# Designing a minibinder for a DNA-binding response regulator

The target is a DNA-binding response regulator from Gammaproteobacteria.

Target sequence: MVKARILIIEDDLEISRLTAMYLEAENYETKIVNDGLLAIDTIKRYQPDLIILDLMLPGLDGIEICKQSRCFYFSPILVLTACADDMSEVSLLKLGADDYLTKPIHGSAH

Starting binder: MSRKKRAAAILLLVIVSEAIKEQFVEKGEEVEHVAFANPYTLLIKFKNGIRAFRFDPEKGELVELDKEEAKKVRKEIKKGGFIFIMRFRRRRR

Co-folded model of the target and the binder:
Amino acid sequence: MVKARILIIEDDLEISRLTAMYLEAENYETKIVNDGLLAIDTIKRYQPDLIILDLMLPGLDGIEICKQSRCFYFSPILVLTACADDMSEVSLLKLGADDYLTKPIHGSAH
Amino acid sequence: MSRKKRAAAILLLVIVSEAIKEQFVEKGEEVEHVAFANPYTLLIKFKNGIRAFRFDPEKGELVELDKEEAKKVRKEIKKGGFIFIMRFRRRRR
């Protein structure tokens, strides 16, 4: 019996495989999405208990995935950032990160 | 951070998310956002304010930090190289 169903939205194949391996060793069920364009449909079909979302996905803004999923997905989303200095200030503000007095990331066009 | 270290940190963050859910959300508190300085120390934004915690892996629970420790956690988040932000929905629909 698995502890929970976890969707990993991460484009790096090695990171996603390692993350799944560590979680599965602790009796979590996992599913990996490497392409952000497939994320919303996969969330709907898989119905995960937790989403791990890499903010730096190619093809779709991770903030948009978070916003769109909130219309129908009510479980936690663990949003991962690479570095505060390299992330869009606007994207972090939309997640509410400014409440922690965290310095916003520079422009989204980077 | 090495790929192995990142994967191990993610596992710990998942474990902490379960503790947050059990200790606060299931008890009826509204958790809006969580920000991590590292997998063991974090800020939680409740409806009424922000509080700081340390995860105790031996007990599997979050222990609230005093004011001086909380200032250090906020400072580390502002300096942070990696910021793990966990969002909880306010209620089911």

All structures and binding effects here are computed rather than measured, so they may be mistaken.

## Mutant 1

Is binding diminished in the binder carrying R3→I, K78→Y and R89→Q? Yes, predicted binding drops. In the binder's first helix, I3 packs against target E14, I15 and L18 but loses arginine's salt bridges to D12 and E14. Binder Y78 only grazes target L101, while Q89 stays against target F74. The pose shifts, and no single substitution can be blamed.

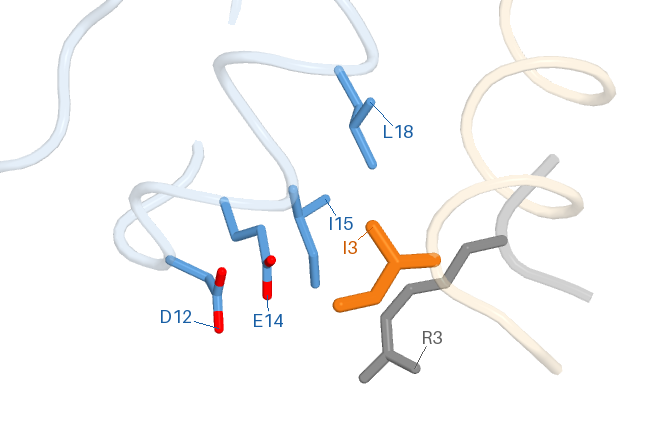
R3→I near target D12, E14, I15 and L18, with the old side chain gray, the new one orange and target residues blue. In every panel, a dashed line is a polar contact in that particular model; the text goes by what most predictions agree on, which may be fewer bonds.

## Mutant 2

What verdict would you give E18→V with R74→Q? Unfavourable; modelled binding goes down. Valine cannot make the hydrogen bond from the binder's first helix to target Y28, and the packing there goes too. In the second helix, Q74 gives up faint contact with target Y100 and L101, and the binder shifts.

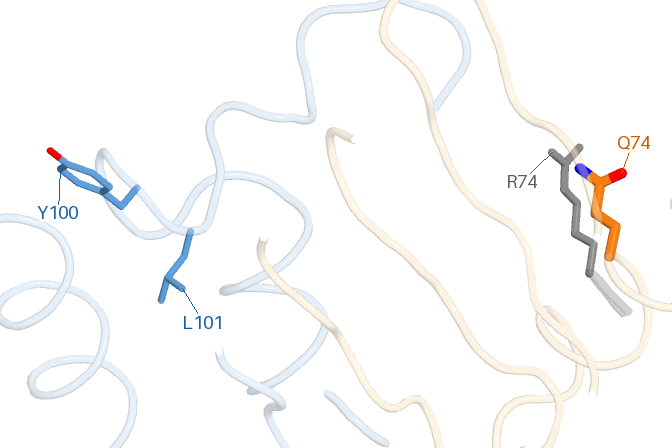
R74→Q beside target Y100 and L101.

## Mutant 3

Is binding impaired by R6→K, H33→I and R93→V? No, it is predicted to be preserved. Binder K6 gains salt bridges to target E10 and D54. On the first strand, I33 leaves target Y100 for E89 and L93 as the pose moves, while binder position 93 remains unengaged. Gains and losses may cancel, and the starting design remains the current lead.

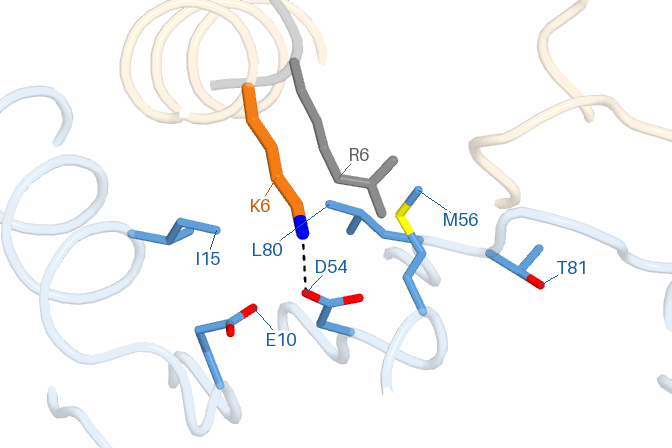
R6→K with target E10, I15, D54 and L80.

## Mutant 4

Does the variant with A7→K, A35→G and R92→H show diminished binding? Yes, predicted binding falls sharply. Binder A7 nestles against target L18, T19 and Y22, whereas lysine merely brushes Y22, suggesting that it is too long for this site. Binder G35 lacks the methyl group that meets target Y100, and position 92 has no lasting contact either way.

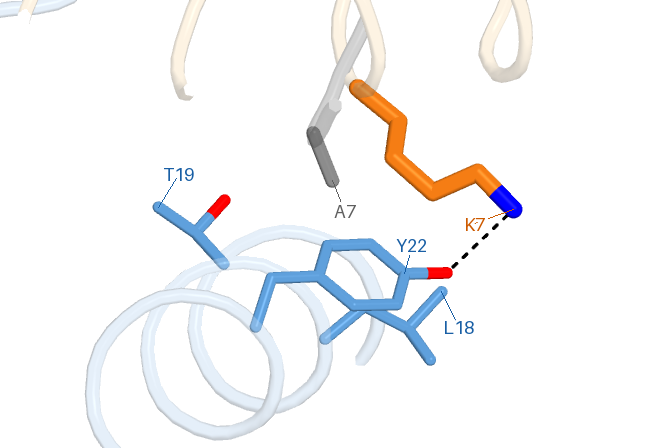
A7→K facing target L18, T19 and Y22.

## Mutant 5

How would you judge R3→K, A7→E and E18→N? Very unfavourable; computed binding goes far down. Binder E7 keeps its packing and adds hydrogen bonds to target T19, but burying a charge may cost more than they return. Binder K3 keeps only the salt bridge to target E14, and N18 lets go of target Y28.

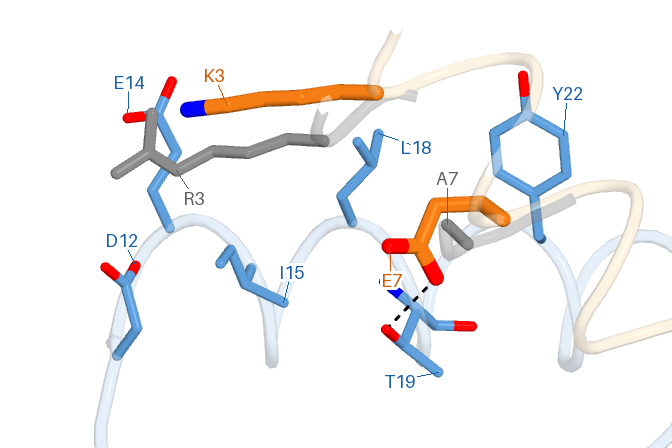
A7→E and R3→K along target D12, E14, L18, T19 and Y22.

## Mutant 6

Do R87→L and R90→P impair binding? Not at all; predicted binding is enhanced. Position 87, on the binder's fifth strand, pairs its backbone with target I77, but arginine there lies near the similarly charged target R70. Leucine keeps the pairing, packs against target V79 and L95, and gains a backbone hydrogen bond to R70. Binder P90 only skims target F74, so relief of repulsion is the likelier explanation. This mutant becomes the current lead.

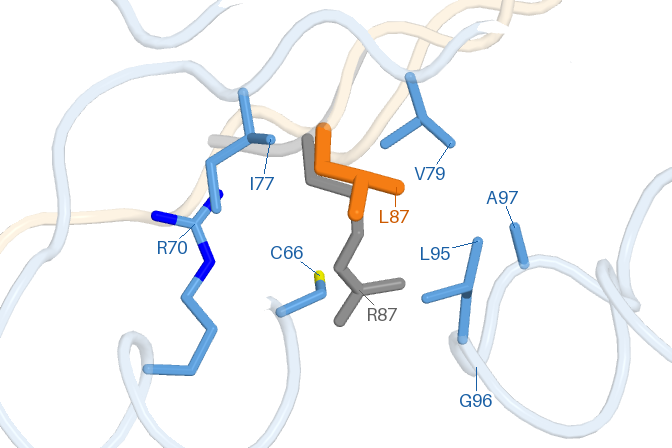
R87→L among target R70, I77, V79 and L95.

## Mutant 7

Is binding diminished after adding R6→M, E32→Y and E64→N? No; the model has it enhanced. On the binder's first strand, Y32 removes a negative charge near target D99. That relief may outweigh the losses, since M6 gives up a salt bridge to target D54 and N64 leaves target S108, but the contacts do not settle the cause. All three substitutions join the current lead.

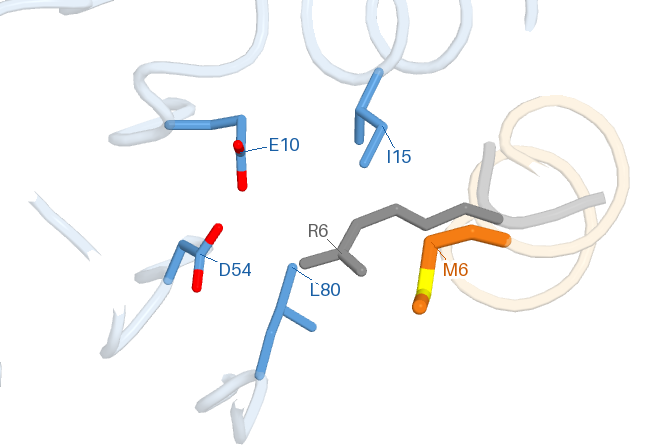
R6→M near target E10, I15, D54 and L80.

## Mutant 8

What is your verdict on K71→S with K75→L? Neutral; predicted binding is flat. Both lie in the binder's second helix, where K71 hardly reaches target H110 and K75 has no stable partner. Neither replacement engages the target, and neither is kept.

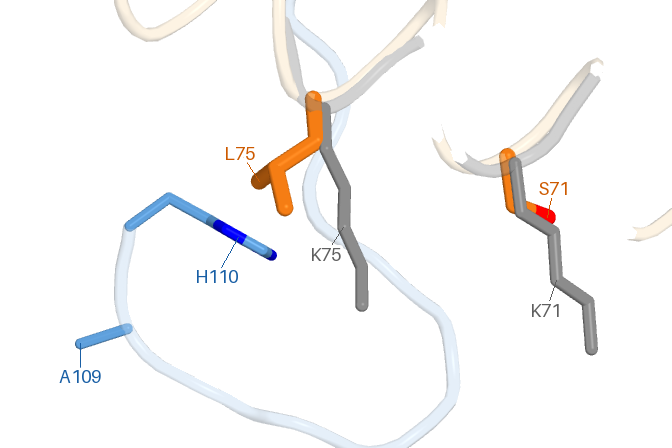
K71→S and K75→L with target A109 and H110.

## Mutant 9

Is binding impaired by V14→S, E18→H and K78→I? Yes, severely, according to the prediction. Binder V14 rests on target L23 and Y28, a hydrophobic patch that small, polar serine scarcely reaches. Binder H18 loses the hydrogen bond to Y28. New packing between binder I78 and target L101 apparently cannot compensate.

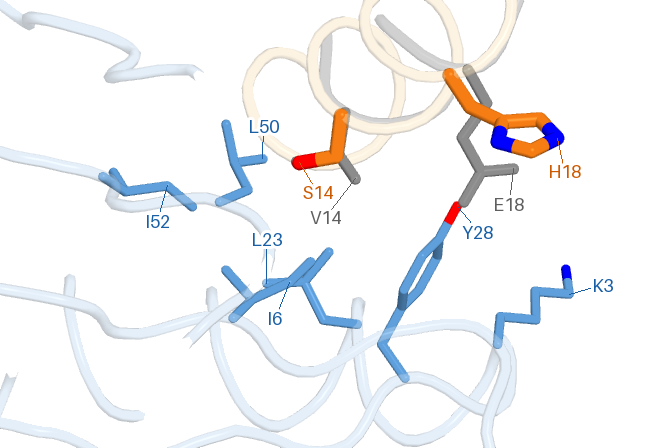
V14→S and E18→H near target I6, L23, Y28, L50 and I52.

## Mutant 10

Would I15→K, H33→Q and Y40→F diminish binding? No, it is expected to be undiminished. Binder K15 gains a salt bridge to target E26, perhaps offsetting Q33, which trades hydrogen bonds with target G96, D99 and Y100 for packing on L93 in a shifted pose. Binder loop position 40 stays out of contact. The current lead stands.

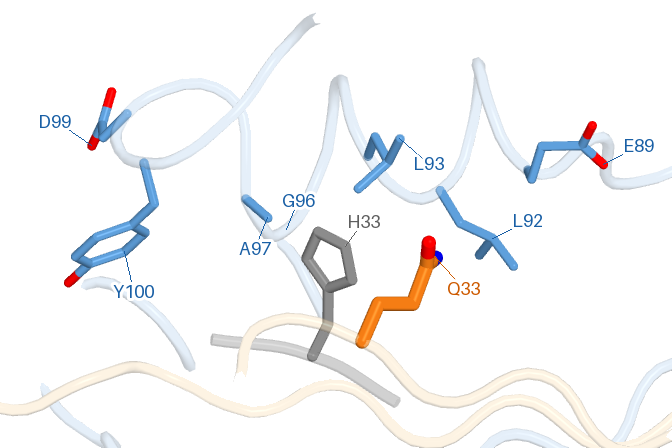
H33→Q with target L93, G96, D99 and Y100.

## Mutant 11

How would you rate R3→K, I77→V and R89→P? Neutral; modelled binding holds level. Binder K3 retains the positive charge and the salt bridges to target D12 and E14, and V77 just grazes target Y100. Loop residue P89 settles on target F74, S75 and P76, but its neighbour P90 loses F74. Nothing is carried forward.

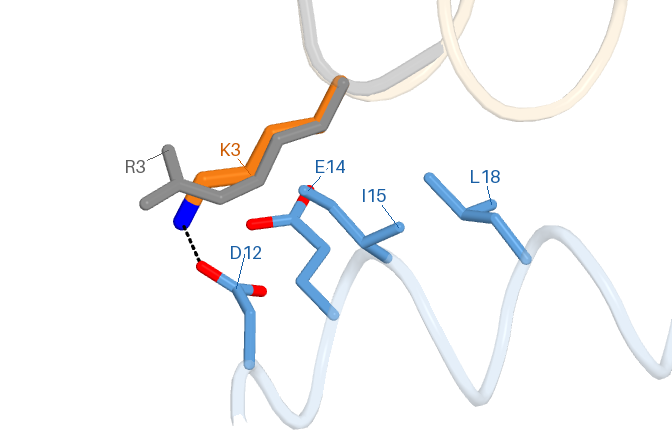
R3→K beside target D12, E14, I15 and L18.

## Mutant 12

Do L11→V, I50→V and L87→Y impair binding? Yes, predicted binding is impaired. Both valines shorten the binder's reach: helix residue V11 loses target E26, and strand residue V50 loses packing against target D99 and Y100. Binder Y87 keeps its backbone bonds and reaches target L92, though its bulk may contribute to the shift in pose.

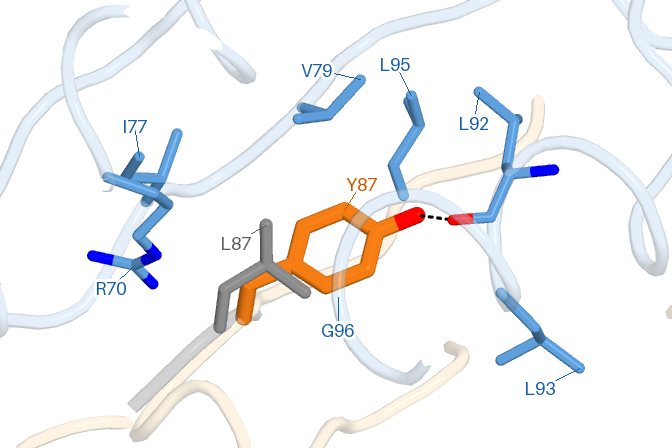
L87→Y among target R70, I77, V79 and L92.

## Mutant 13

Is binding diminished with L11→F, L87→E and R93→A? Yes, greatly, in the model. Binder E87 forms a salt bridge to target R70 but abandons V79, and the pose moves. Binder F11 keeps the same partners, and A93 has none. Hydrophobic packing at 87 may matter more than charge pairing, although the larger ring at 11 could also be responsible.

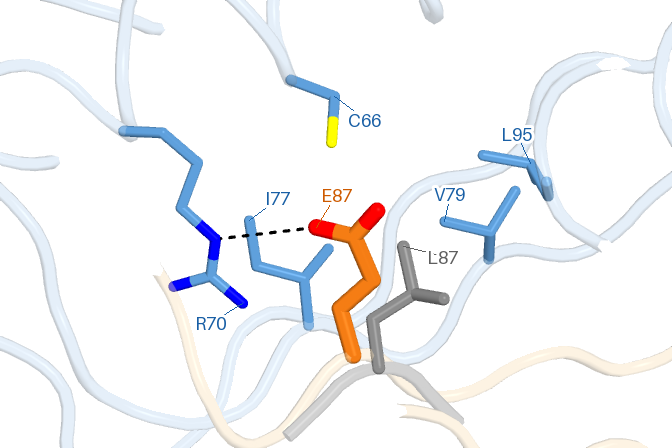
L87→E near target R70, I77, V79 and L95.

## Mutant 14

What verdict fits R3→L with V34→T? Unfavourable; predicted binding declines. Binder L3 still lies against target E14 and I15 but forms no salt bridges, and a greasy side chain probably suits this acidic patch poorly. On the first strand, T34 loses a marginal contact with target Y100, while neighbouring H33 loses its hold on target D99.

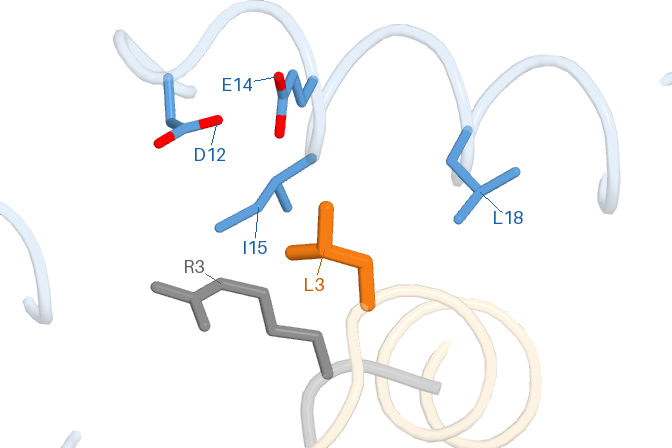
R3→L beside target D12, E14, I15 and L18.

## Mutant 15

Is binding impaired by A7→F and F84→E? Yes, the predicted loss is large. The binder cannot be placed reliably, so its new contacts are unknown. Phenylalanine plausibly overfills alanine's space against target L18, T19 and Y22, while glutamate puts a charge where the fifth strand's F84 covers target L80.

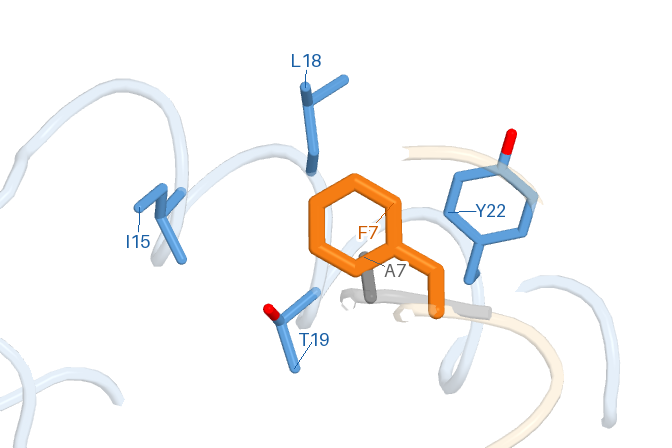
A7→F with target I15, L18, T19 and Y22.

## Mutant 16

Does binding diminish with K71→L and M86→V? Yes, computed binding weakens. Strand residue V86 still meets target L78, but the pose shifts and binder K21 loses target P76. Binder L71 sheds only a faint contact with target H110. Since serine is tolerated at 71, the shorter, branched valine is the likelier cause.

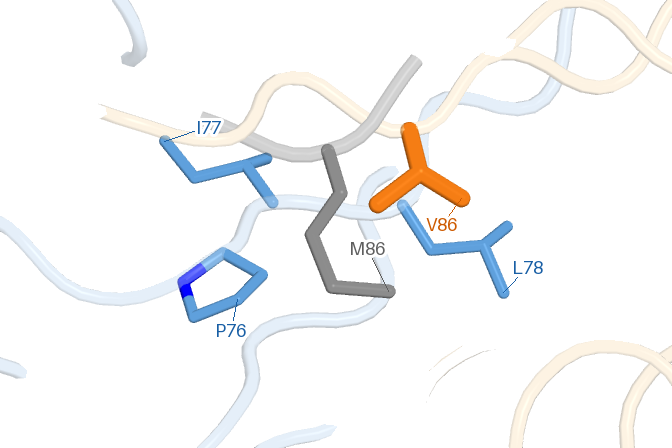
M86→V against target P76, I77 and L78.

## Mutant 17

How would you judge K21→L with F88→I? Unfavourable; expected binding goes down. Helix residue L21 maintains contact with target P76. In the binder's last loop, however, I88 loses both phenylalanine's packing on P76 and the backbone hydrogen bond to target R70. The pose changes, suggesting that the ring helps seat this loop.

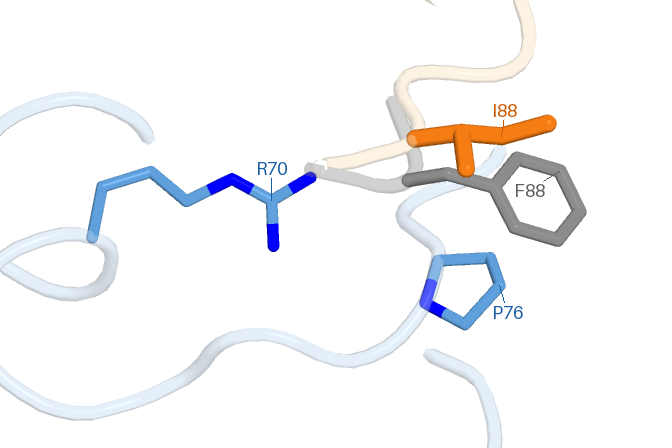
F88→I near target R70 and P76.

## Mutant 18

Do V34→F and M86→F impair binding? Yes, predicted binding is badly impaired. Binder F34 swaps a light touch on target Y100 for one on L78, and F86 covers target P76 as well as L78. The added rings may crowd the interface: the pose shifts, and binder H33 loses hydrogen bonds to target D99 and Y100.

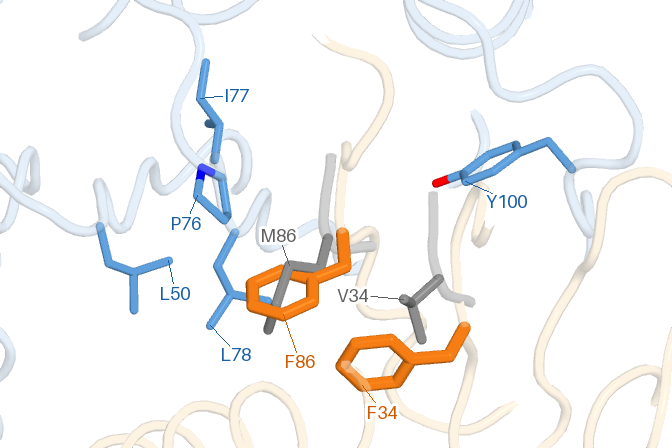
M86→F and V34→F around target L50, P76, L78 and Y100.

## Mutant 19

Is binding diminished in the R3→E, K71→P and G81→S variant? No, it is predicted to be undiminished. Binder E3 loses the salt bridges and sits near the like charge of target D12, yet still packs against E14 and I15. Loop residue S81 gains a backbone hydrogen bond with target C83, which may compensate, while P71 makes no stable contact. The current lead is retained.

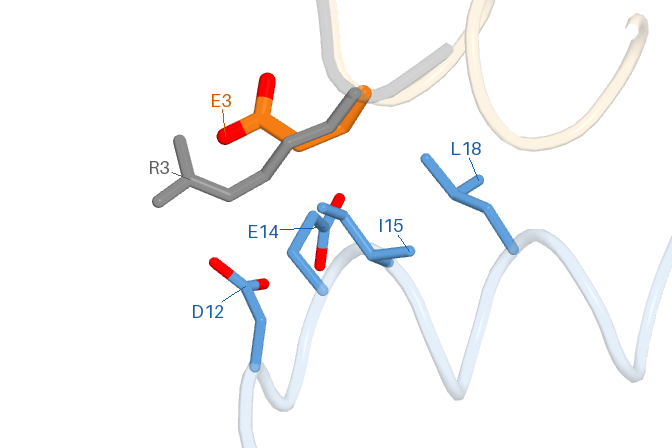
R3→E beside target D12, E14, I15 and L18.

## What this target wants

The best design is mutant 7, which carries R6→M, E32→Y, E64→N, R87→L and R90→P. It is predicted to bind far better than the starting design, with a confidently modelled interface.

Final binder: MSRKKMAAAILLLVIVSEAIKEQFVEKGEEVYHVAFANPYTLLIKFKNGIRAFRFDPEKGELVNLDKEEAKKVRKEIKKGGFIFIMLFRPRRR

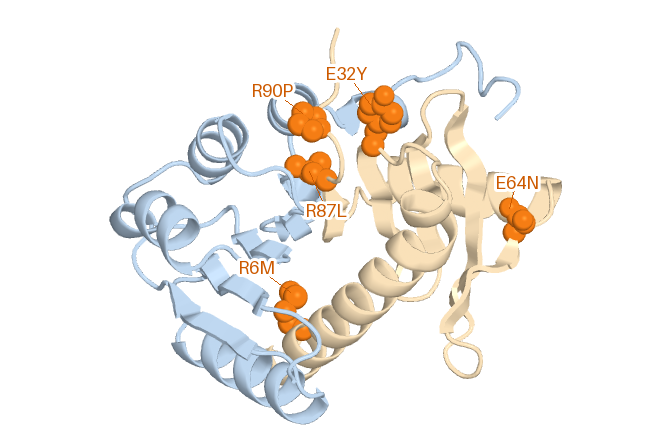
The final complex, with the target pale blue, the binder pale orange and side chains that differ from the start as orange spheres.

On the binder's first helix, the predictions favour small alanine at 7 against target L18, T19 and Y22, hydrophobic side chains at 10, 11, 13 and 14, and glutamate at 18 to bond with target Y28. Every mutant that enlarges position 7 fares far worse, though each carries other substitutions. Binder position 3 can accept either charge in some combinations, whereas both mutants with a hydrophobic residue there lose ground.

The binder's fifth strand and adjoining loop pair their backbone with target I77, V79 and T81. Here the predictions favour hydrophobic side chains of fitting size: binder F84, M86, L87 and F88. Binder H33, A35, L43 and I50 surround target Y100, although H33 appears replaceable when other contacts are gained.

Both improvements remove a like charge, near target R70 or D99, so those pairings seem worth avoiding. The predictions also discourage adding bulk at binder positions 34 and 86 together, or giving up hydrophobic packing for a salt bridge.